The binder covers a mostly helical surface of DnaJ homolog subfamily B member 9, where a nonpolar patch lies beside a short loop, ringed by charged side chains.

The target sequence: MGKDYYNVLGIQKGATEDEIKKAYRKQALRYHPDKNKSPKAEDKFKEIAEAYDVLSDPKKKDVYDRFGEEGTCSVDQTQHVVIKSDE

The starting antibody Fv, numbered sequentially along each chain: VH: EVKLVESGGGLVAPGGSLKLSCAASGFKFKYYDMSWVRQTPEKRLEWVAYINFIRGETYYPDTVKGRFTISRDNAKNTLYLQMSSLKSEDTAIYYCIRSFFDIRYWGQGTTLTVSS VL: DVLMTQTPLSLPVSLGDQASISCRSSQTLQDSDGDNYLEWYLQKPGQSPKLLIYRASTRFSGVPDRFSGSGSGTDFTLKISRVEAEDLGVYYCFQSFTINRTFGGGTKLEIK

Predicted structure:
């Protein structure tokens, strides 16, 4: 299954920029490898950082909200390709 | 123990260049935002460069934009500040800063003097 | 850029006195949830600055409870209820609300 960045941060699609920032802060503080020595903390922290990298950038977030909901489309293609969202 | 040790300061003529280093230890360097703050002889503190860990994006105030470049080497746990076109106003103690949200840890500082 | 104005510039005290330092910003430091992005630092002689207070009022770990921060929006205060010798030095406020982060000009806490 594709990654659900909103679920990784523990928030719902439609979250505001401020809600995304606060969710990131909460999860990052919980799983930072210097503070959390559990075996899976670093992997969880990487997921949290990836989710925030996408959701905090308006352009990446717009692409993710379109493509993540419509399957594993050609996100790897160059950003010069105009995306047609008609399905 | 968290350690941030700056080096590379010295005396430079106006118009010159210098590269500062900050050796980091005691924490997972690659998971922290880093920055440089300078303290002038008048004891004013000025933020001069920031680099985030997520995307490696860099930010500078207008006073140094185009002249200073912050960079990081996560394999060496080292932060850098490349400075060019130095002016007398750049004379200061330069501090390396580790940031995680609003928690900041400051290094010991290294002194740059720009003088004829 | 956000201008940060500290008053007074110098604050002479006797040990045991209460001290109060003001920091005013040229624009709000408060986000839509009411959080204030204002920090206080103490620089003791010969040392680098050390974090005392973040988010205007939250003491950093290990900071004695005689230090308290208050205020919101554009007006902030640091209080020291009973000044000790180890509290002497220069206090700086700092805002991280904007990308171009800025410091106040400092307040020197010194013995009368």
């Amino acid at each position: 299954m594709g990654k659900d960045y909103y679920n990784v941060l523990g928030i719902q699609k439609g979250a505001t920029e401020d809600e995304i920032k606060k969710a990131y802060r909460k999860q990052a503080l919980r799983y930072h490898p210097d503070k959390n020595k559990s075996p899976k903390a670093e992997d969880k922290f990487k997921e949290i950082a990836e989710a925030y990298d996408v959701l905090s950038d308006p352009k990446k977030k717009d692409v993710y909200d379109r493509f993540g909901e419509e399957g594993t489309c050609s996100v790897d293609q160059t950003q010069h390709v105009v995306i047609k969202s008609d399905e | 123990e968290v350690k941030l040790v700056e080096s590379g300061g010295g005396l430079v003529a106006p118009g010159g260049s210098l590269k500062l280093s900050c050796a980091a230890s005691g924490f997972k360097f690659k998971y922290y935002d880093m920055s440089w703050v300078r303290q002038t002889p008048e004891k004013r503190l000025e933020w001069v460069a920031y680099i985030n860990f997520i995307r490696g994006e860099t930010y500078y105030p207008d006073t140094v934009k185009g002249r200073f470049t912050i960079s990081r080497d996560n394999a060496k746990n080292t932060l850098y500040l490349q400075m060019s076109s130095l002016k007398s106003e750049d004379t200061a103690i330069y501090y390396c800063i580790r940031s995680f949200f609003d928690i900041r840890y400051w290094g010991q500082g290294t002194t740059l003097t720009v003088s004829s | 850029d956000v201008l940060m104005t500290q008053t007074p510039l110098s604050l002479p005290v006797s040990l045991g006195d209460q001290a109060s330092i003001s920091c005013r910003s040229s624009q709000t430091l408060q986000d839509s949830d009411g959080d204030n992005y204002l920090e206080w630092y103490l620089q003791k002689p010969g040392q680098s600055p050390k974090l005392l207070i973040y988010r205007a009022s939250t003491r950093f770990s290990g900071v004695p409870d005689r230090f308290s921060g208050s205020g919101s929006g554009t007006d902030f205060t640091l209080k020291i209820s009973r000044v000790e010798a180890e509290d002497l030095g220069v206090y700086y406020c700092f805002q991280s609300f904007t990308i171009n982060r800025t410091f106040g000009g400092g307040t020197k806490l010194e013995i009368k």

Nothing here has been made or tested, and all structures and binding effects are predictions. Each design is compared with the baseline, the best design so far.

Heavy-chain Y31 lies against target H32, P33, E42 and F45, and heavy-chain F53 against F45 and A49. Does heavy-chain Y31P+F53W help or harm predicted binding? It harms it greatly, leaving no reliable pose. Proline may distort the loop, or tryptophan may crowd the patch.

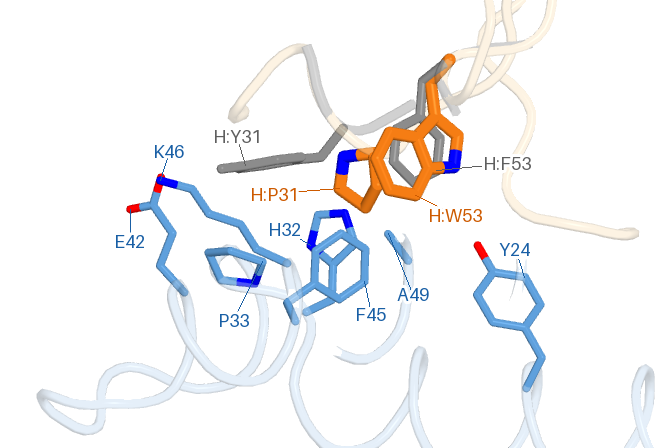
Heavy-chain Y31P+F53W, overlaid on the earlier pose near target H32, P33, F45 and A49, with old side chains gray, new ones orange and target residues blue. In every panel, a dashed line is a polar contact in that particular model; the text follows the consensus of the predictions, so the two can differ.

Heavy-chain Y32 rests on target H32 and hydrogen-bonds to D34, while heavy-chain F100 covers target A28, L29 and H32. In which direction does heavy-chain Y32R+F100H push predicted binding? Sharply downward. The model cannot place this binder convincingly, perhaps because both replacements are too polar for the surface they must cover.

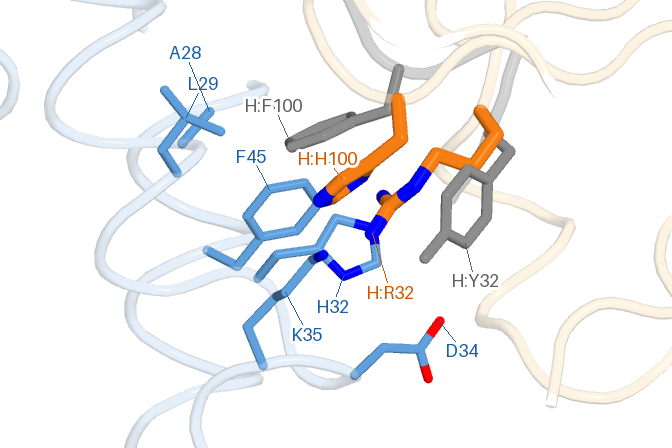
Heavy-chain Y32R+F100H, overlaid on the earlier pose near target A28, L29, H32 and D34.

Heavy-chain F100 sits on that same patch, and light-chain S32 hydrogen-bonds to target D18. With heavy-chain F100V + light-chain S32H, is predicted binding stronger or weaker? Much weaker, again without a trustworthy pose. Valine probably lacks the ring's reach, though the bulkier histidine may share the blame.

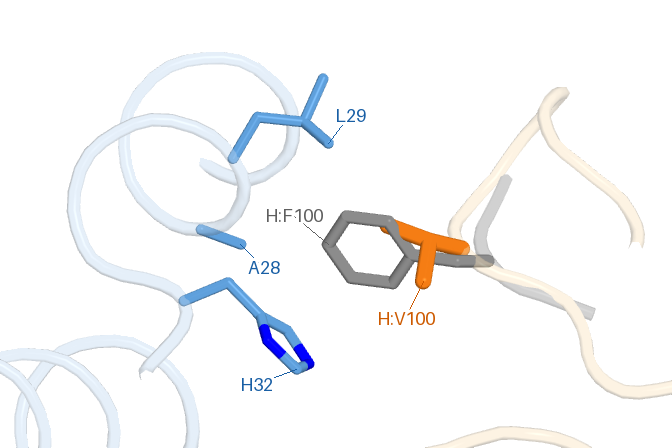
Heavy-chain F100V beside target A28, L29 and H32.

Heavy-chain K28, heavy-chain D102 and light-chain D35 form salt bridges with target E42, R25 and K22 respectively, and heavy-chain Y31 lies against target P33 and F45. Does heavy-chain K28M+Y31K+D102Y + light-chain D35Y favour or disfavour binding? It strongly disfavours it in the prediction, and no dependable pose emerges. Charge pairs and an aromatic contact are removed together, so the cause cannot be isolated.

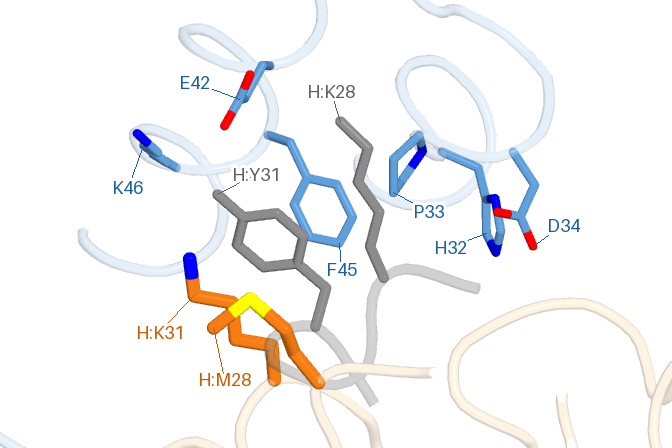
Heavy-chain Y31K+K28M beside target H32, P33, D34, E42 and F45.

Heavy-chain K28 and Y31 both contact target P33 and bond to E42, whereas heavy-chain Y59 and light-chain F97 make no lasting contact. Does heavy-chain K28S+Y31F+Y59K + light-chain F97Q help or harm predicted binding? It helps, and this becomes the baseline. Heavy-chain S28 keeps a backbone hydrogen bond to target D34 and adds another through its side chain. Heavy-chain F31 keeps its backbone bond to target H32 and lies against P33, E42, F45 and K46. Heavy-chain K59 stays clear, and light-chain Q97 grazes target K21. No mutation earns sole credit, but the old bonds to target E42 seem dispensable.

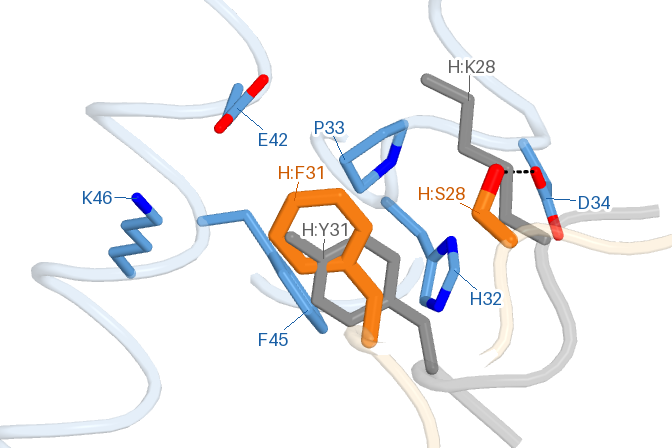
Heavy-chain Y31F+K28S beside target H32, P33, D34, E42, F45 and K46.

Heavy-chain Y32 contacts target H32 and D34, and heavy-chain N52 only brushes target D53. Which way does heavy-chain Y32H+N52Y push predicted binding? Far downward. The histidine still hydrogen-bonds to target D34 but no longer packs against it, and the new tyrosine finds no partner. Heavy-chain I54 and E57 lose contact with target E50 and K60, suggesting that the added bulk disturbs their loop.

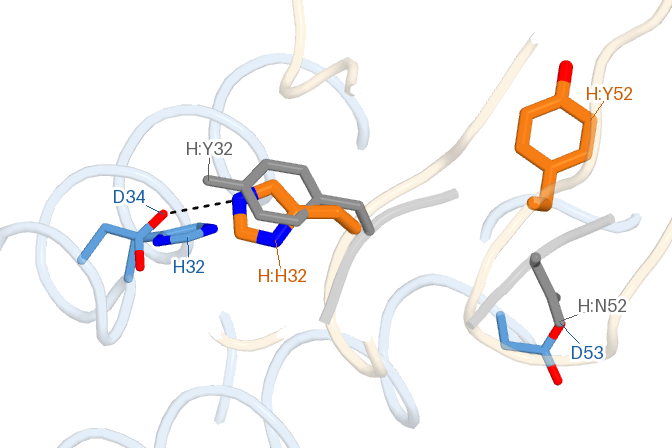
Heavy-chain Y32H+N52Y beside target H32, D34 and D53.

Heavy-chain F27 grazes target D34, and heavy-chain F53 covers target F45 and A49. Is heavy-chain F27S+F53H predicted to bind more strongly or more weakly? More weakly. The serine makes no stable contact, and the histidine merely skims target Y24, F45 and A49. Heavy-chain S28 also loses its backbone bond to target D34. A polar ring probably suits this patch poorly, and heavy-chain F27 may have supported its own loop.

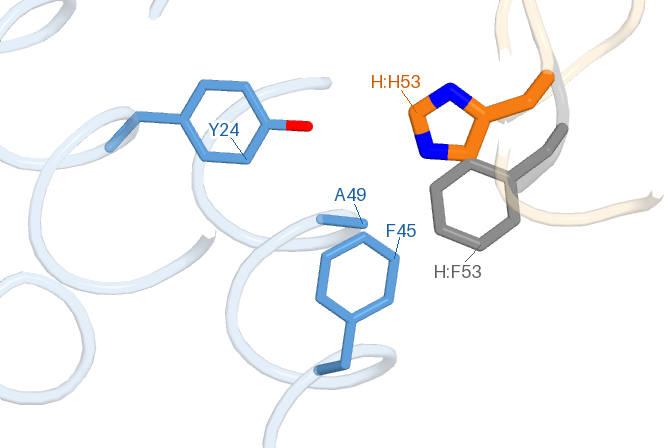
Heavy-chain F53H beside target Y24, F45 and A49.

Heavy-chain I54 lies along target A49, E50 and D53, and light-chain D35 pairs with target K22. Does heavy-chain I54L + light-chain D35L favour or disfavour predicted binding? It favours it, and both mutations join the baseline. Heavy-chain L54 keeps the same neighbours, while light-chain L35 gives up the salt bridge and just reaches target R25. Light-chain D31 and S32 now bond to target K21, although links to D18 and K60 disappear. The gain may come from this resettling of the light-chain loop.

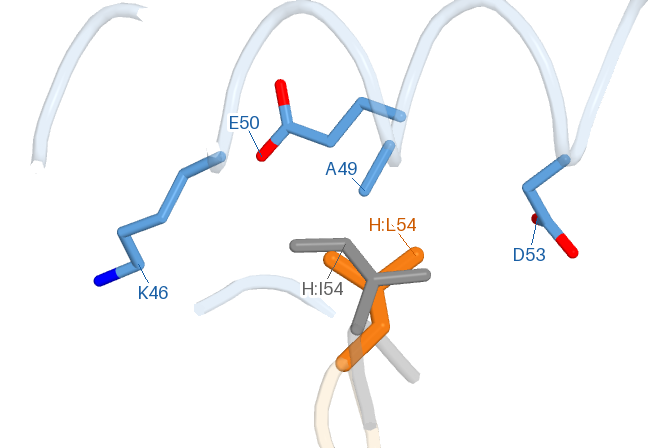
Heavy-chain I54L beside target K46, A49, E50 and D53.

Light-chain D31 forms a salt bridge with target K21, and light-chain S32 hydrogen-bonds to it. Does light-chain D31W+S32K help or harm predicted binding? It harms it. The tryptophan lies against target E17 and K21, and the lysine pairs with E17. These contacts apparently do not repay the lost polar bonds to target K21.

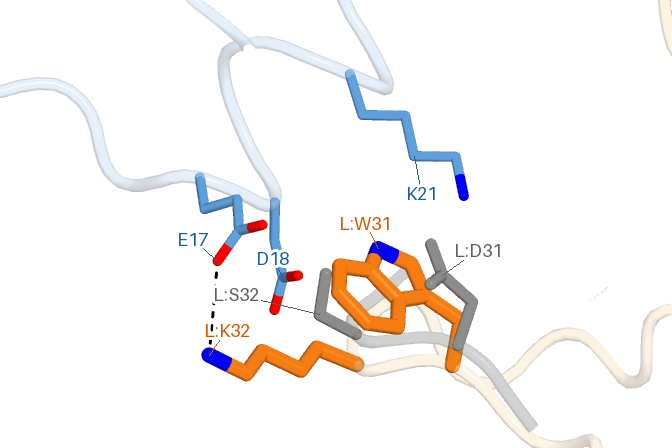
Light-chain D31W+S32K beside target E17, D18 and K21.

Heavy-chain F31 nestles among target P33, E42, F45 and K46, and light-chain S32 bonds to target K21. In which direction does heavy-chain F31R + light-chain S32V push predicted binding? Steeply downward. The arginine keeps most of the ring's contacts and gains a salt bridge with target E42, while the valine rests on E17 and D18. The contacts alone do not explain so large a drop, though valine cannot supply the serine's hydroxyl bond.

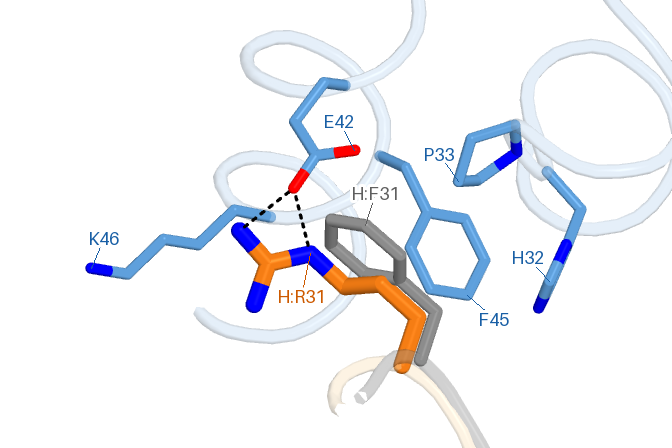
Heavy-chain F31R beside target H32, P33, E42, F45 and K46.

Heavy-chain Y32 hydrogen-bonds to target D34, and heavy-chain F53 rests on target F45 and A49. Is predicted binding stronger or weaker for heavy-chain Y32F+F53L? Far weaker, with no credible pose. Both changes look mild, but one removes a hydroxyl and the other a flat ring, and either could matter.

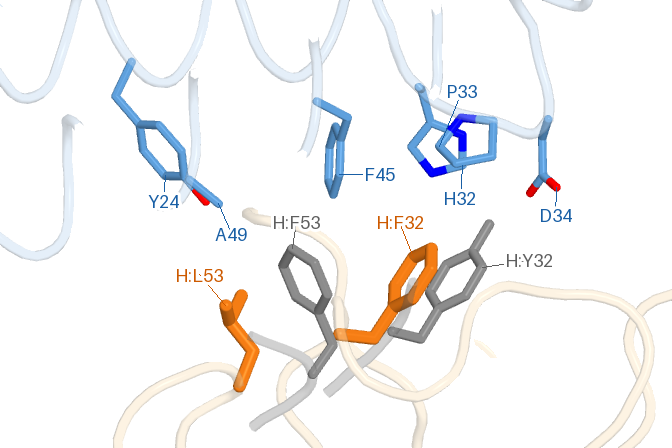
Heavy-chain Y32F+F53L beside target H32, D34, F45 and A49.

Heavy-chain F101 spreads over target Y24, R25, A28 and L29, and heavy-chain D102 pairs with target R25. Does heavy-chain F101L+D102Q favour or disfavour predicted binding? It favours it, giving a new baseline with a shifted pose. The leucine retains target L29, the glutamine hydrogen-bonds to the backbone of K84, and both make backbone-to-backbone bonds with E87. Heavy-chain R104 gains a salt bridge with target E87, and light-chain S32 bonds to target E17. Shedding bulk and negative charge plausibly makes room for the target's acidic C-terminal tail.

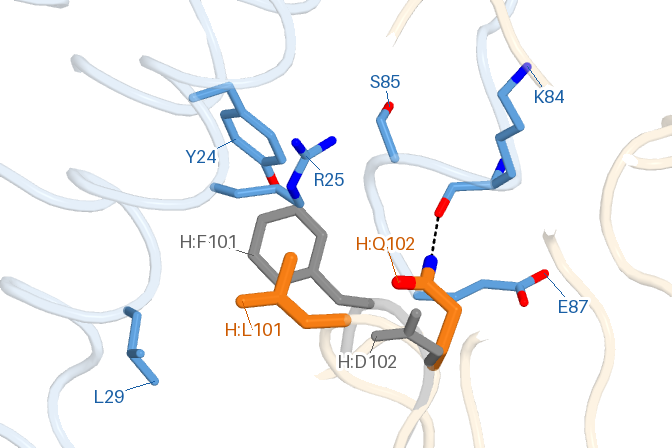
Heavy-chain F101L+D102Q near target R25, L29, K84 and E87, with the old binder overlaid on the new pose.

Light-chain D31 pairs with target K21, and light-chain I99 rests on target I83. Does light-chain D31Y+I99F help or harm predicted binding? It harms it. The tyrosine touches target K21 and hydrogen-bonds to E17, but the salt bridge is gone, and the phenylalanine finds no lasting contact. Heavy-chain L101 and R104 lose their bonds to target E87, so a loosened tail may add to the cost.

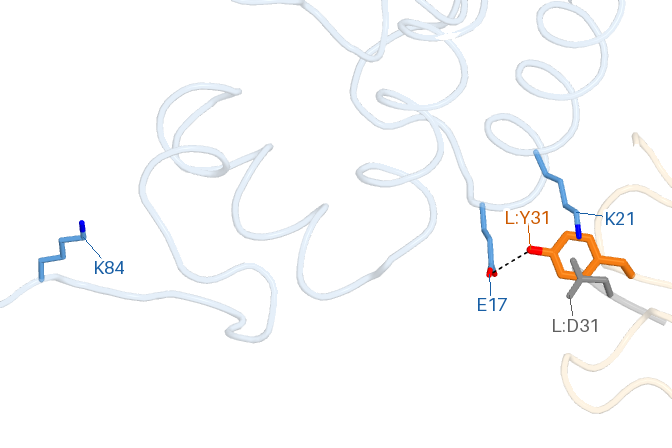
Light-chain D31Y beside target E17, K21 and K84.

Heavy-chain K30 grazes target E42, and heavy-chain E57 sits near the like charge of target D53. Heavy-chain F100 covers target A28, L29, H32 and F45, while heavy-chain L101 touches target L29 and bonds to E87. Which way does heavy-chain K30R+E57K+F100L+L101F push predicted binding? Strongly downward. The arginine still only grazes, the lysine finds no partner, and the leucine loses target A28 and F45. The restored phenylalanine regains its old patch, but its backbone bond to target E87 is missing, as is the salt bridge from heavy-chain R104. Thinner packing and a weaker hold on the tail may both contribute.

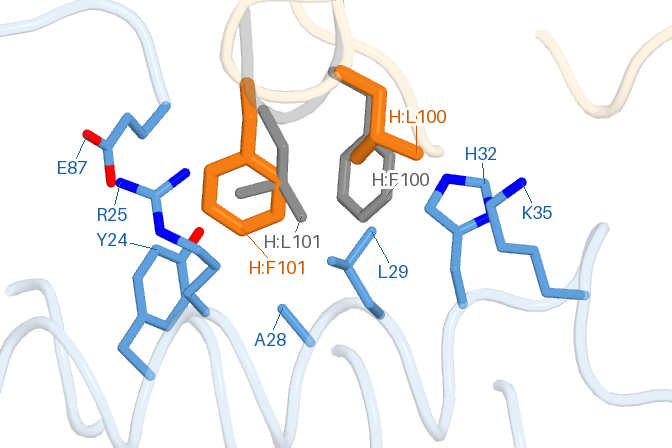
Heavy-chain L101F+F100L beside target Y24, R25, A28, L29, H32 and E87.

Heavy-chain S99 lies against target E87, and light-chain S96 brushes target K84. With heavy-chain S99N + light-chain S96K, is predicted binding stronger or weaker? Weaker. Neither new residue holds a contact, the pose moves, and heavy-chain L101 and R104 lose their bonds to target E87. Larger side chains probably crowd the space the tail occupies.

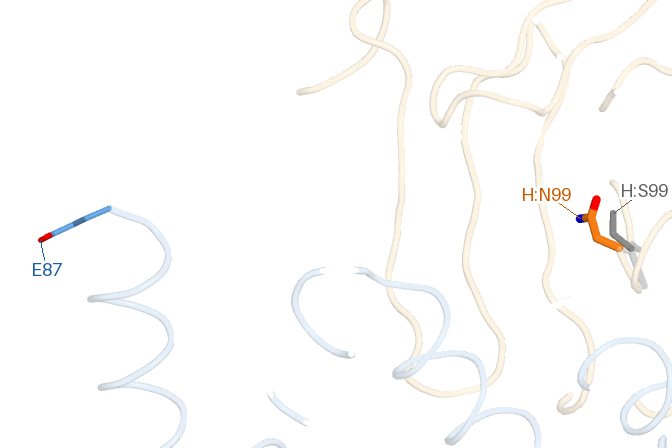
Heavy-chain S99N beside target E87.

The best design carries heavy-chain K28S+Y31F+I54L+Y59K+F101L+D102Q + light-chain D35L+F97Q. It is predicted to bind far better than the start, with a confidently modelled interface.

Its sequence: VH: EVKLVESGGGLVAPGGSLKLSCAASGFSFKFYDMSWVRQTPEKRLEWVAYINFLRGETKYPDTVKGRFTISRDNAKNTLYLQMSSLKSEDTAIYYCIRSFLQIRYWGQGTTLTVSS VL: DVLMTQTPLSLPVSLGDQASISCRSSQTLQDSDGLNYLEWYLQKPGQSPKLLIYRASTRFSGVPDRFSGSGSGTDFTLKISRVEAEDLGVYYCFQSQTINRTFGGGTKLEIK

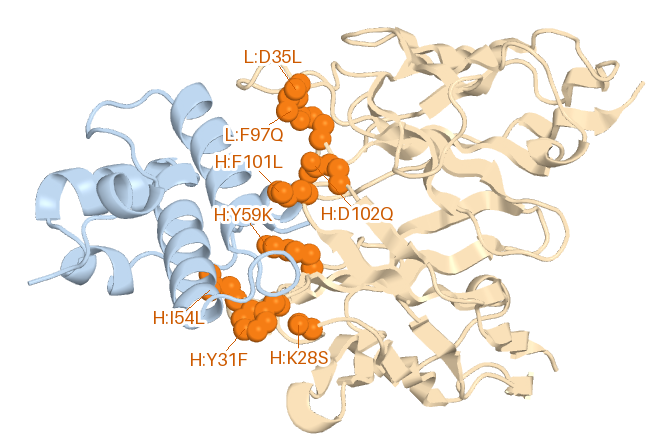
The final complex, with the target pale blue, the binder pale orange and side chains that differ from the start as orange spheres.

For this target, the predictions favour an aromatic core: phenylalanines at heavy-chain 31, 53 and 100 over target L29, P33, F45 and A49, and tyrosine at heavy-chain 32 against target H32 and D34. Beside it, they favour serine at heavy-chain 28 to bond with target D34, and leucine at heavy-chain 54 along target A49 to D53. Target K21 is best met by light-chain D31 and S32, an acid and a small hydroxyl. The target's tail is held by heavy-chain L101, Q102 and R104, with light-chain R101 adding positive charge and light-chain I99 a nonpolar contact.

Because mutations always come in groups, these preferences are inferences. The predictions argue against making the core rings smaller or more polar, putting an aromatic residue at light-chain 31, or enlarging the serines near the tail. They also suggest that an extra salt bridge is not worth sacrificing core packing or the hold on target E87.